Side-chain recognition between a nanobody and HypA

The target is the hydrogenase maturation factor HypA from Eubacteriales, or possibly one domain of it: MHELAITQGILDIAVKEATSLGKKSVTRITIKNGVFSGMVPECIQEYYDILSEGTIAEHARLVFEKIPGIIHCEVCGTDSELDRFRLRCPKCGENRVSLVSGRELYVDSMEVEDGD

The starting binder is a nanobody (VHH) of 124 residues: QVQLVESGGGLVQAGGSLRLSCAASERTSSILKMGWFRQAPGKEREFVAAIEIKSGETDYADSVKGRFTISRDNNKNTISLQMNSLKPEDTAVYYCAAAGVYNDNGRDRLDLHWGQGTQVTVSS

Computed backbone of the complex, before any changes:
Amino acid sequence: MHELAITQGILDIAVKEATSLGKKSVTRITIKNGVFSGMVPECIQEYYDILSEGTIAEHARLVFEKIPGIIHCEVCGTDSELDRFRLRCPKCGENRVSLVSGRELYVDSMEVEDGD
Amino acid sequence: QVQLVESGGGLVQAGGSLRLSCAASERTSSILKMGWFRQAPGKEREFVAAIEIKSGETDYADSVKGRFTISRDNNKNTISLQMNSLKPEDTAVYYCAAAGVYNDNGRDRLDLHWGQGTQVTVSS
Repeated sequence: MHELAITQGILDIAVKEATSLGKKSVTRITIKNGVFSGMVPECIQEYYDILSEGTIAEHARLVFEKIPGIIHCEVCGTDSELDRFRLRCPKCGENRVSLVSGRELYVDSMEVEDGD
Repeated sequence: QVQLVESGGGLVQAGGSLRLSCAASERTSSILKMGWFRQAPGKEREFVAAIEIKSGETDYADSVKGRFTISRDNNKNTISLQMNSLKPEDTAVYYCAAAGVYNDNGRDRLDLHWGQGTQVTVSS
């Protein structure tokens, strides 16, 4: 259900952007996928192949690049990668941290073919 | 508050199997990952296995790869650790852990929650 809605969103962005640029087709879409997004790349590609049928983005190859979980220390301001369950700032040792990336998913870029 | 309750520990002979369970007392979509740590007497608590709650992606310490399997039960907010081919070196108190996120005035603050532990003893 959520995977289908996300996949439809990816397709909508690809079709809209390619159409507005006058492009003939979309061949590859690069997606940034947070490690905590819950989105499984293989499932997204399967839904995409079905949904994209008959569009200018039909069967574009989806390339997924991971976004790491980044924590921000509320005490000293240092950002660091979340390592398993280490919820302490590596610089100052405080355990007041916020998650500032890793839950998002978005279209980063796409490859298109010109109309000529 | 998230509270974690472990079960399934016990005494088993080398080569045997045990299955640990950990149930979260409060259901919340804010838990990012759950996992298992263990602590043998006189040693520091060490990572065993983890699972990303939404994706099901798993991570294992090298010492348990191929022998232990972590899994989740989406219907009950429960994770399990299937421990096969147990060795005396696996003797420890096993702790369930959960990394949670909660909104605090627009910030996604992280919390780490621990269970009380369950004893696993592997005899030779």

The site combines loops and strands of the target. One loop presents Phe36 to the binder's CDR1 and CDR2, while another lays Arg84 and Phe85 against its framework and neighbouring CDR residues. CDR3 runs alongside target strand residues Val97 to Leu99, close to the target's Leu87 and its charged Glu74, Arg96 and Arg103. Numbering is sequential along each chain and follows no antibody scheme.

All structures and binding outcomes here are computational estimates, and none has been measured. Each candidate is made from the best design so far, called the template, and compared with it.

1. L112W, in CDR3, sharply decreases predicted affinity. Binder Leu112 rests against target Phe85 and Leu87, whereas the tryptophan candidate cannot be placed reliably on the target. The indole is probably too bulky for this space, and the starting design remains the template.

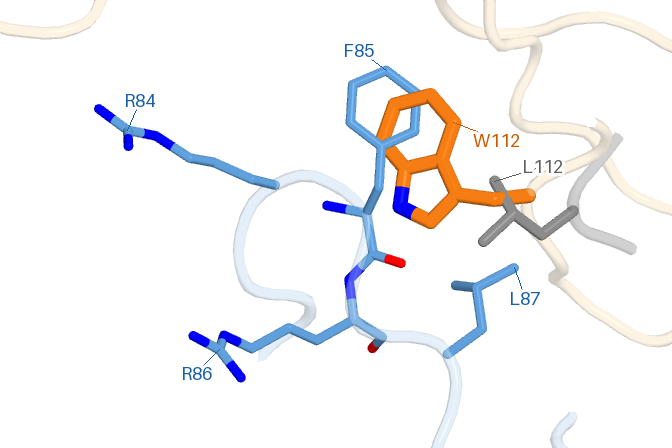
L112W is overlaid on the template's pose near target Phe85 and Leu87, with the old side chain gray, the new one orange and target residues blue. The close-ups each come from a single predicted structure, whose polar contacts are dashed; the text follows the consensus of the predictions, so the two can differ.

2. With L32G, in CDR1, predicted affinity decreases steeply. The leucine lies against target Phe36, and without it no dependable binding arrangement emerges. Glycine removes a nonpolar contact and adds backbone flexibility, either of which could account for the loss. The leucine stays.

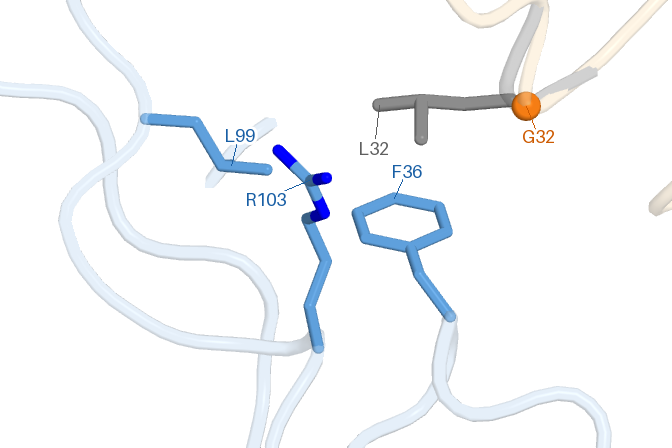
L32G is overlaid on the template's pose beside target Phe36, Leu99 and Arg103.

3. The CDR1 change G35Y brings a large decrease in predicted affinity. Binder Gly35 just grazes target Phe85, and the modelled complex becomes uncertain with tyrosine there. The added ring may take up room that the target's ring needs, and the change is dropped.

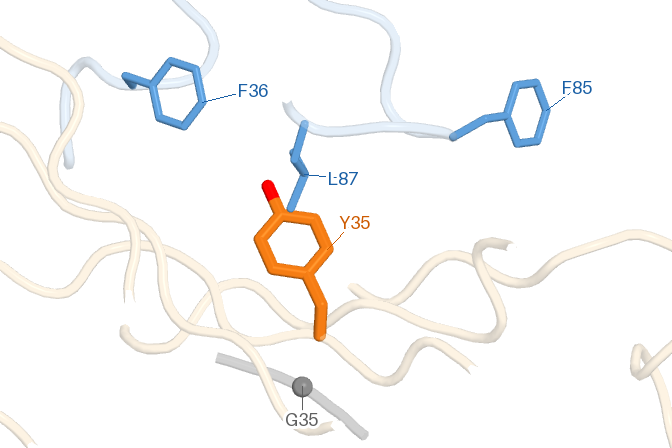
G35Y is shown with target Phe36, Phe85 and Leu87.

4. For A97F, at the base of CDR3, predicted affinity decreases greatly. The methyl group of binder Ala97 meets target Phe85, but the phenylalanine candidate finds no convincing fit. Crowding around Phe85 is again a likely cause. The template keeps alanine.

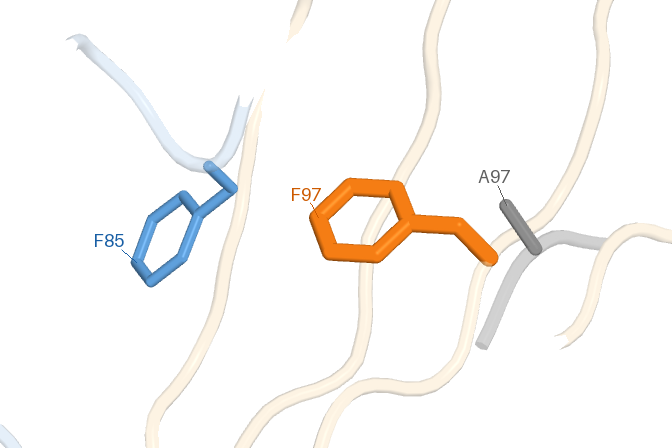
A97F is shown beside target Phe85.

5. R109I, in CDR3, increases predicted affinity. Binder Arg109 holds its positive charge close to target Arg96, while the neutral isoleucine only brushes target Glu74, Val97 and Ser98. With so little new contact, relief of charge repulsion is the more plausible source of the gain. This candidate becomes the template.

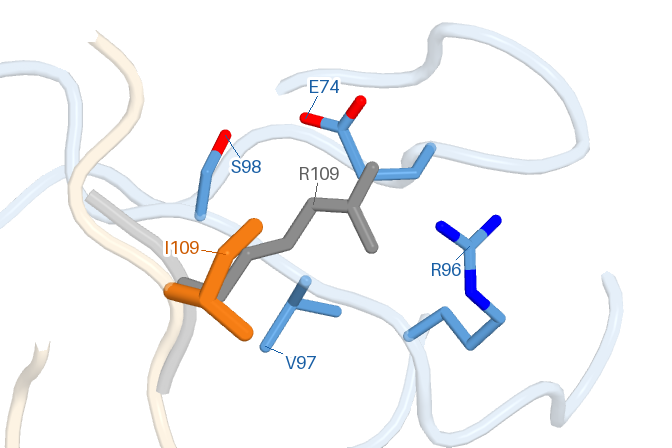
R109I is shown among target Glu74, Arg96, Val97 and Ser98.

6. Predicted affinity holds steady with K54L, in CDR2. Lysine and leucine both lie against target Gly38. The change removes a positive charge near target Arg103, and binder Ile109 settles against target Glu74. Evidently not every like-charge pair is costly enough for its removal to help, and the lysine is retained.

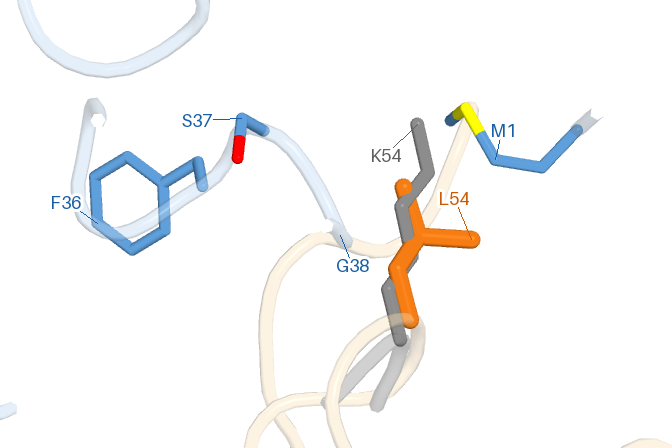
K54L is shown next to target Phe36, Ser37 and Gly38.

7. L110R, in CDR3, decreases predicted affinity severely. Binder Leu110 nestles among nonpolar target residues, including Leu87, Val97 and Leu99, and forms a backbone hydrogen bond with that valine. The arginine candidate has no reliable docked arrangement, probably because a long, charged side chain is expensive to bury in this patch. It is discarded.

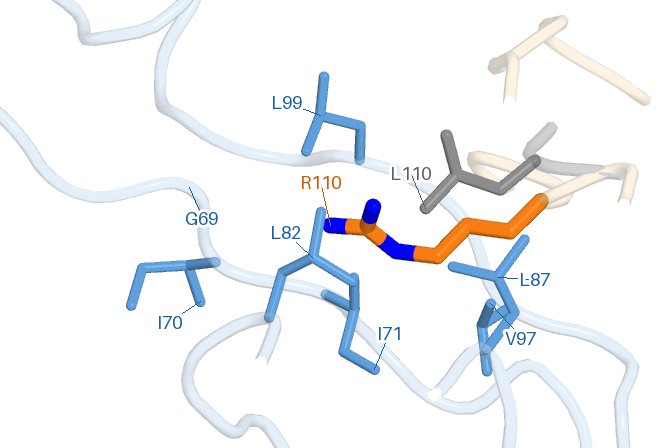
L110R is overlaid on the template's pose amid target Ile71, Leu87, Val97 and Leu99.

8. With G35T, predicted affinity decreases sharply. The light contact between binder Gly35 and target Phe85 gives way to a complex that cannot be modelled with confidence. Since threonine fares poorly just as tyrosine does, this CDR1 position may have almost no room for a side chain, or may depend on glycine's backbone freedom. Glycine stays.

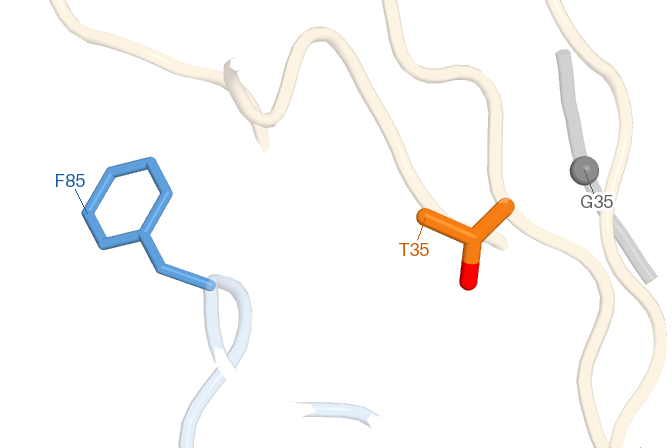
G35T is shown beside target Phe85.

9. V101A, in CDR3, leaves predicted affinity about the same. Either side chain only skims target Arg103, so trimming the valine probably sacrifices little. Elsewhere, binder Asp104 gains a salt bridge to target Arg96, binder Arg107 approaches that same positive charge, and binder Ile109 leans on target Glu74. The change is not carried forward.

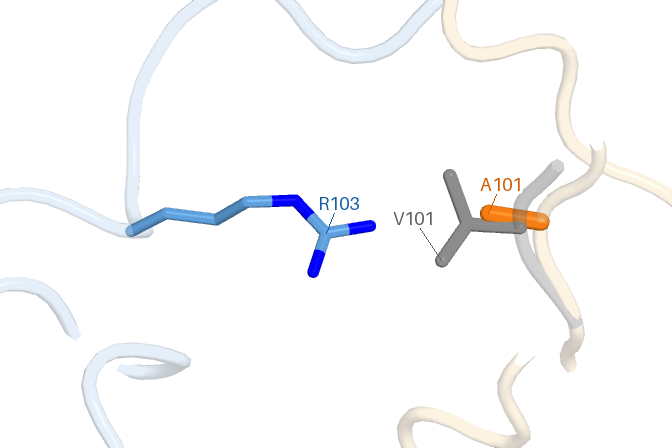
V101A is shown near target Arg103.

10. Predicted affinity increases with A99L, in CDR3. Binder Ala99 touches target Phe85, and the longer leucine keeps that contact while also reaching target Leu87. Fuller nonpolar packing is the likely benefit, although other contacts shift too: binder Lys33 trades target Phe36 for Arg84, and binder Ser55 and Arg107 press against target Gly38 and Glu74, respectively. The template now carries R109I and A99L.

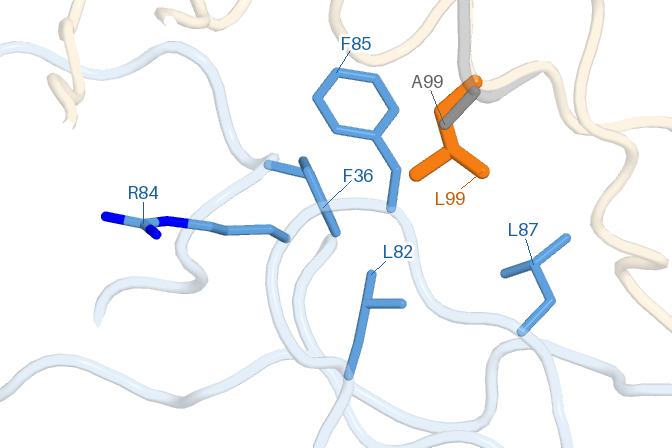
A99L is shown with target Phe36, Arg84, Phe85 and Leu87.

11. E52I, in CDR2, increases predicted affinity. Both glutamate and isoleucine lie against target Phe36, so the gain probably comes from covering the ring with hydrocarbon instead of a charged group that prefers water. Binder Asp104 also gains a salt bridge to target Arg96, while the packing just acquired by binder Ser55 and Arg107 is lost. E52I joins the template.

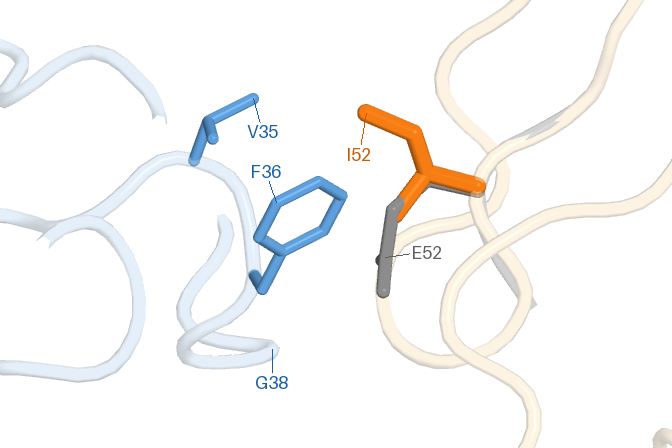
E52I is shown next to target Val35, Phe36 and Gly38.

12. The CDR2 change E57Q makes no appreciable difference to predicted affinity. Binder Glu57 forms a salt bridge with target Lys66, which glutamine hardly reaches, and binder Ser55 regains its contact with target Gly38. The ion pair seems to contribute little on balance, as is common where water competes for the charges. The template is unchanged.

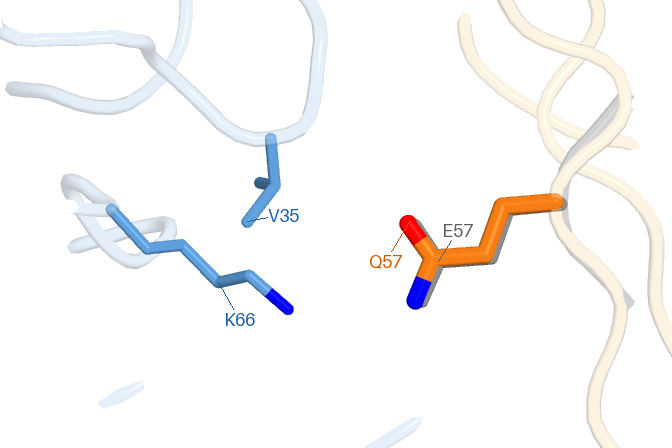
E57Q is shown with target Val35 and Lys66.

13. L32G, now made in the current template, causes a large decrease in predicted affinity. Glycine retains only a trace of the leucine's contact with target Phe36. CDR3 shifts as well, losing the salt bridge from Asp104 to target Arg96, the packing of Ile109 on target Glu74 and the backbone hydrogen bond from Leu110 to target Val97. New contacts from binder Val101 to target Arg103, and from binder Asp108 to target Leu99 and Arg103, do not compensate. Binder Leu32 may help to seat the whole interface, and it is kept.

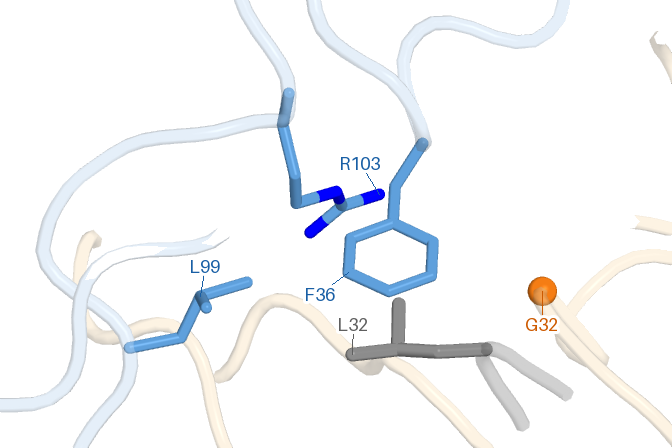
L32G is shown with target Phe36, Leu99 and Arg103.

14. Predicted affinity is essentially unchanged by S55N, in CDR2. Binder Ser55 sits at the fringe of target Val35, Gly38 and Val40. Asparagine fits more closely against that glycine, and binder Arg107 adds packing with target Glu74. These peripheral contacts appear to be worth little, and serine remains.

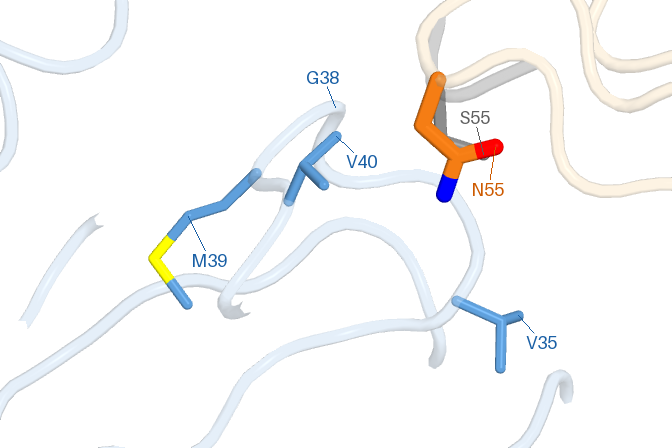
S55N is shown near target Val35, Gly38, Met39 and Val40.

15. S30T, in CDR1, leaves predicted affinity level. Serine and threonine each make only glancing contact with target Arg103, so the extra methyl group seems to find nothing to cover. The change is not adopted.

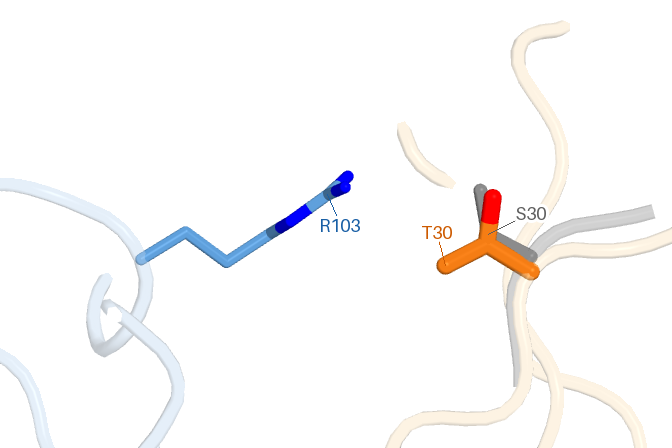
S30T is shown beside target Arg103.

16. With D108N, in CDR3, predicted affinity stays much as it is. Asparagine gives up the aspartate's salt bridge to target Arg103 but preserves the backbone hydrogen bond with target Leu99. The charge thus appears dispensable while the main chains remain paired. The template keeps aspartate.

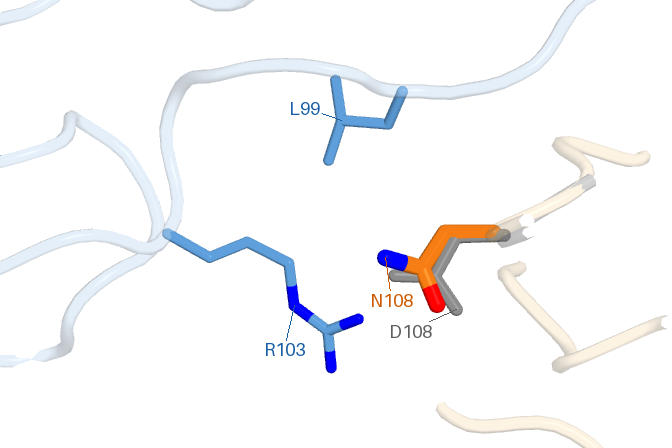
D108N is shown with target Leu99 and Arg103.

17. R107S, in CDR3, has little effect on predicted affinity. Binder Arg107 forms a salt bridge with target Glu74, whereas serine makes only faint contact with target Glu74 and Ser98. This ion pair also seems to offer little net benefit, and the template stands.

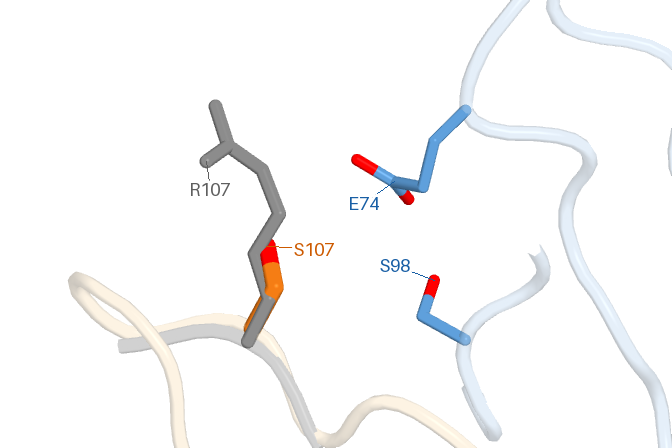
R107S is shown near target Glu74 and Ser98.

The best design is candidate 11, which combines E52I, A99L and R109I. Its interface is modelled with confidence, and its predicted affinity is greatly increased over the start. Its sequence is: QVQLVESGGGLVQAGGSLRLSCAASERTSSILKMGWFRQAPGKEREFVAAIIIKSGETDYADSVKGRFTISRDNNKNTISLQMNSLKPEDTAVYYCAALGVYNDNGRDILDLHWGQGTQVTVSS

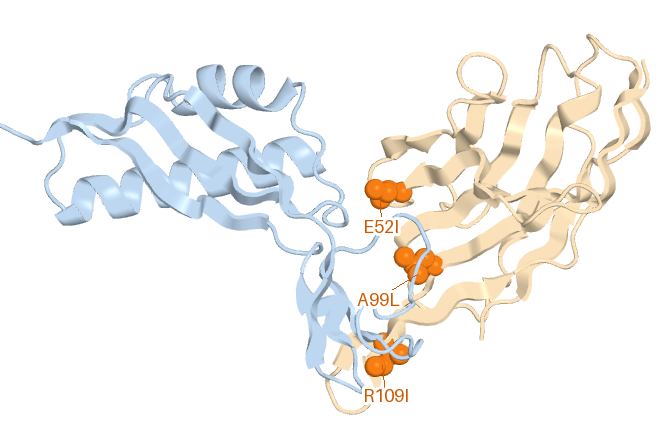
The final complex is shown with the target pale blue, the binder pale orange and the side chains changed by E52I, A99L and R109I as orange spheres.

Against this target, the predictions favor closely fitted nonpolar contacts in three places. Target Phe36 is best served by binder Leu32 and a hydrophobic residue such as isoleucine at 52. Target Phe85 and Leu87 favor a pocket with leucine at binder positions 99 and 112 and small residues, Gly35 and Ala97, left in place; framework Phe37 and Phe47 also line it but are untested. The patch at target Val97 and Leu99 favors binder Leu110, with backbone pairing from binder positions 108 and 110 and an uncharged residue at 109.

The predictions disfavor glycine at binder position 32, added bulk at 35, aromatic rings at 97 or 112, and arginine at 109 or 110. The salt bridges from binder positions 57, 107 and 108 can each be removed singly with little predicted cost, and the changes tried at 30, 54, 55 and 101 are neutral. Predicted affinity here appears to depend more on the size and fit of nonpolar side chains than on any one salt bridge tested.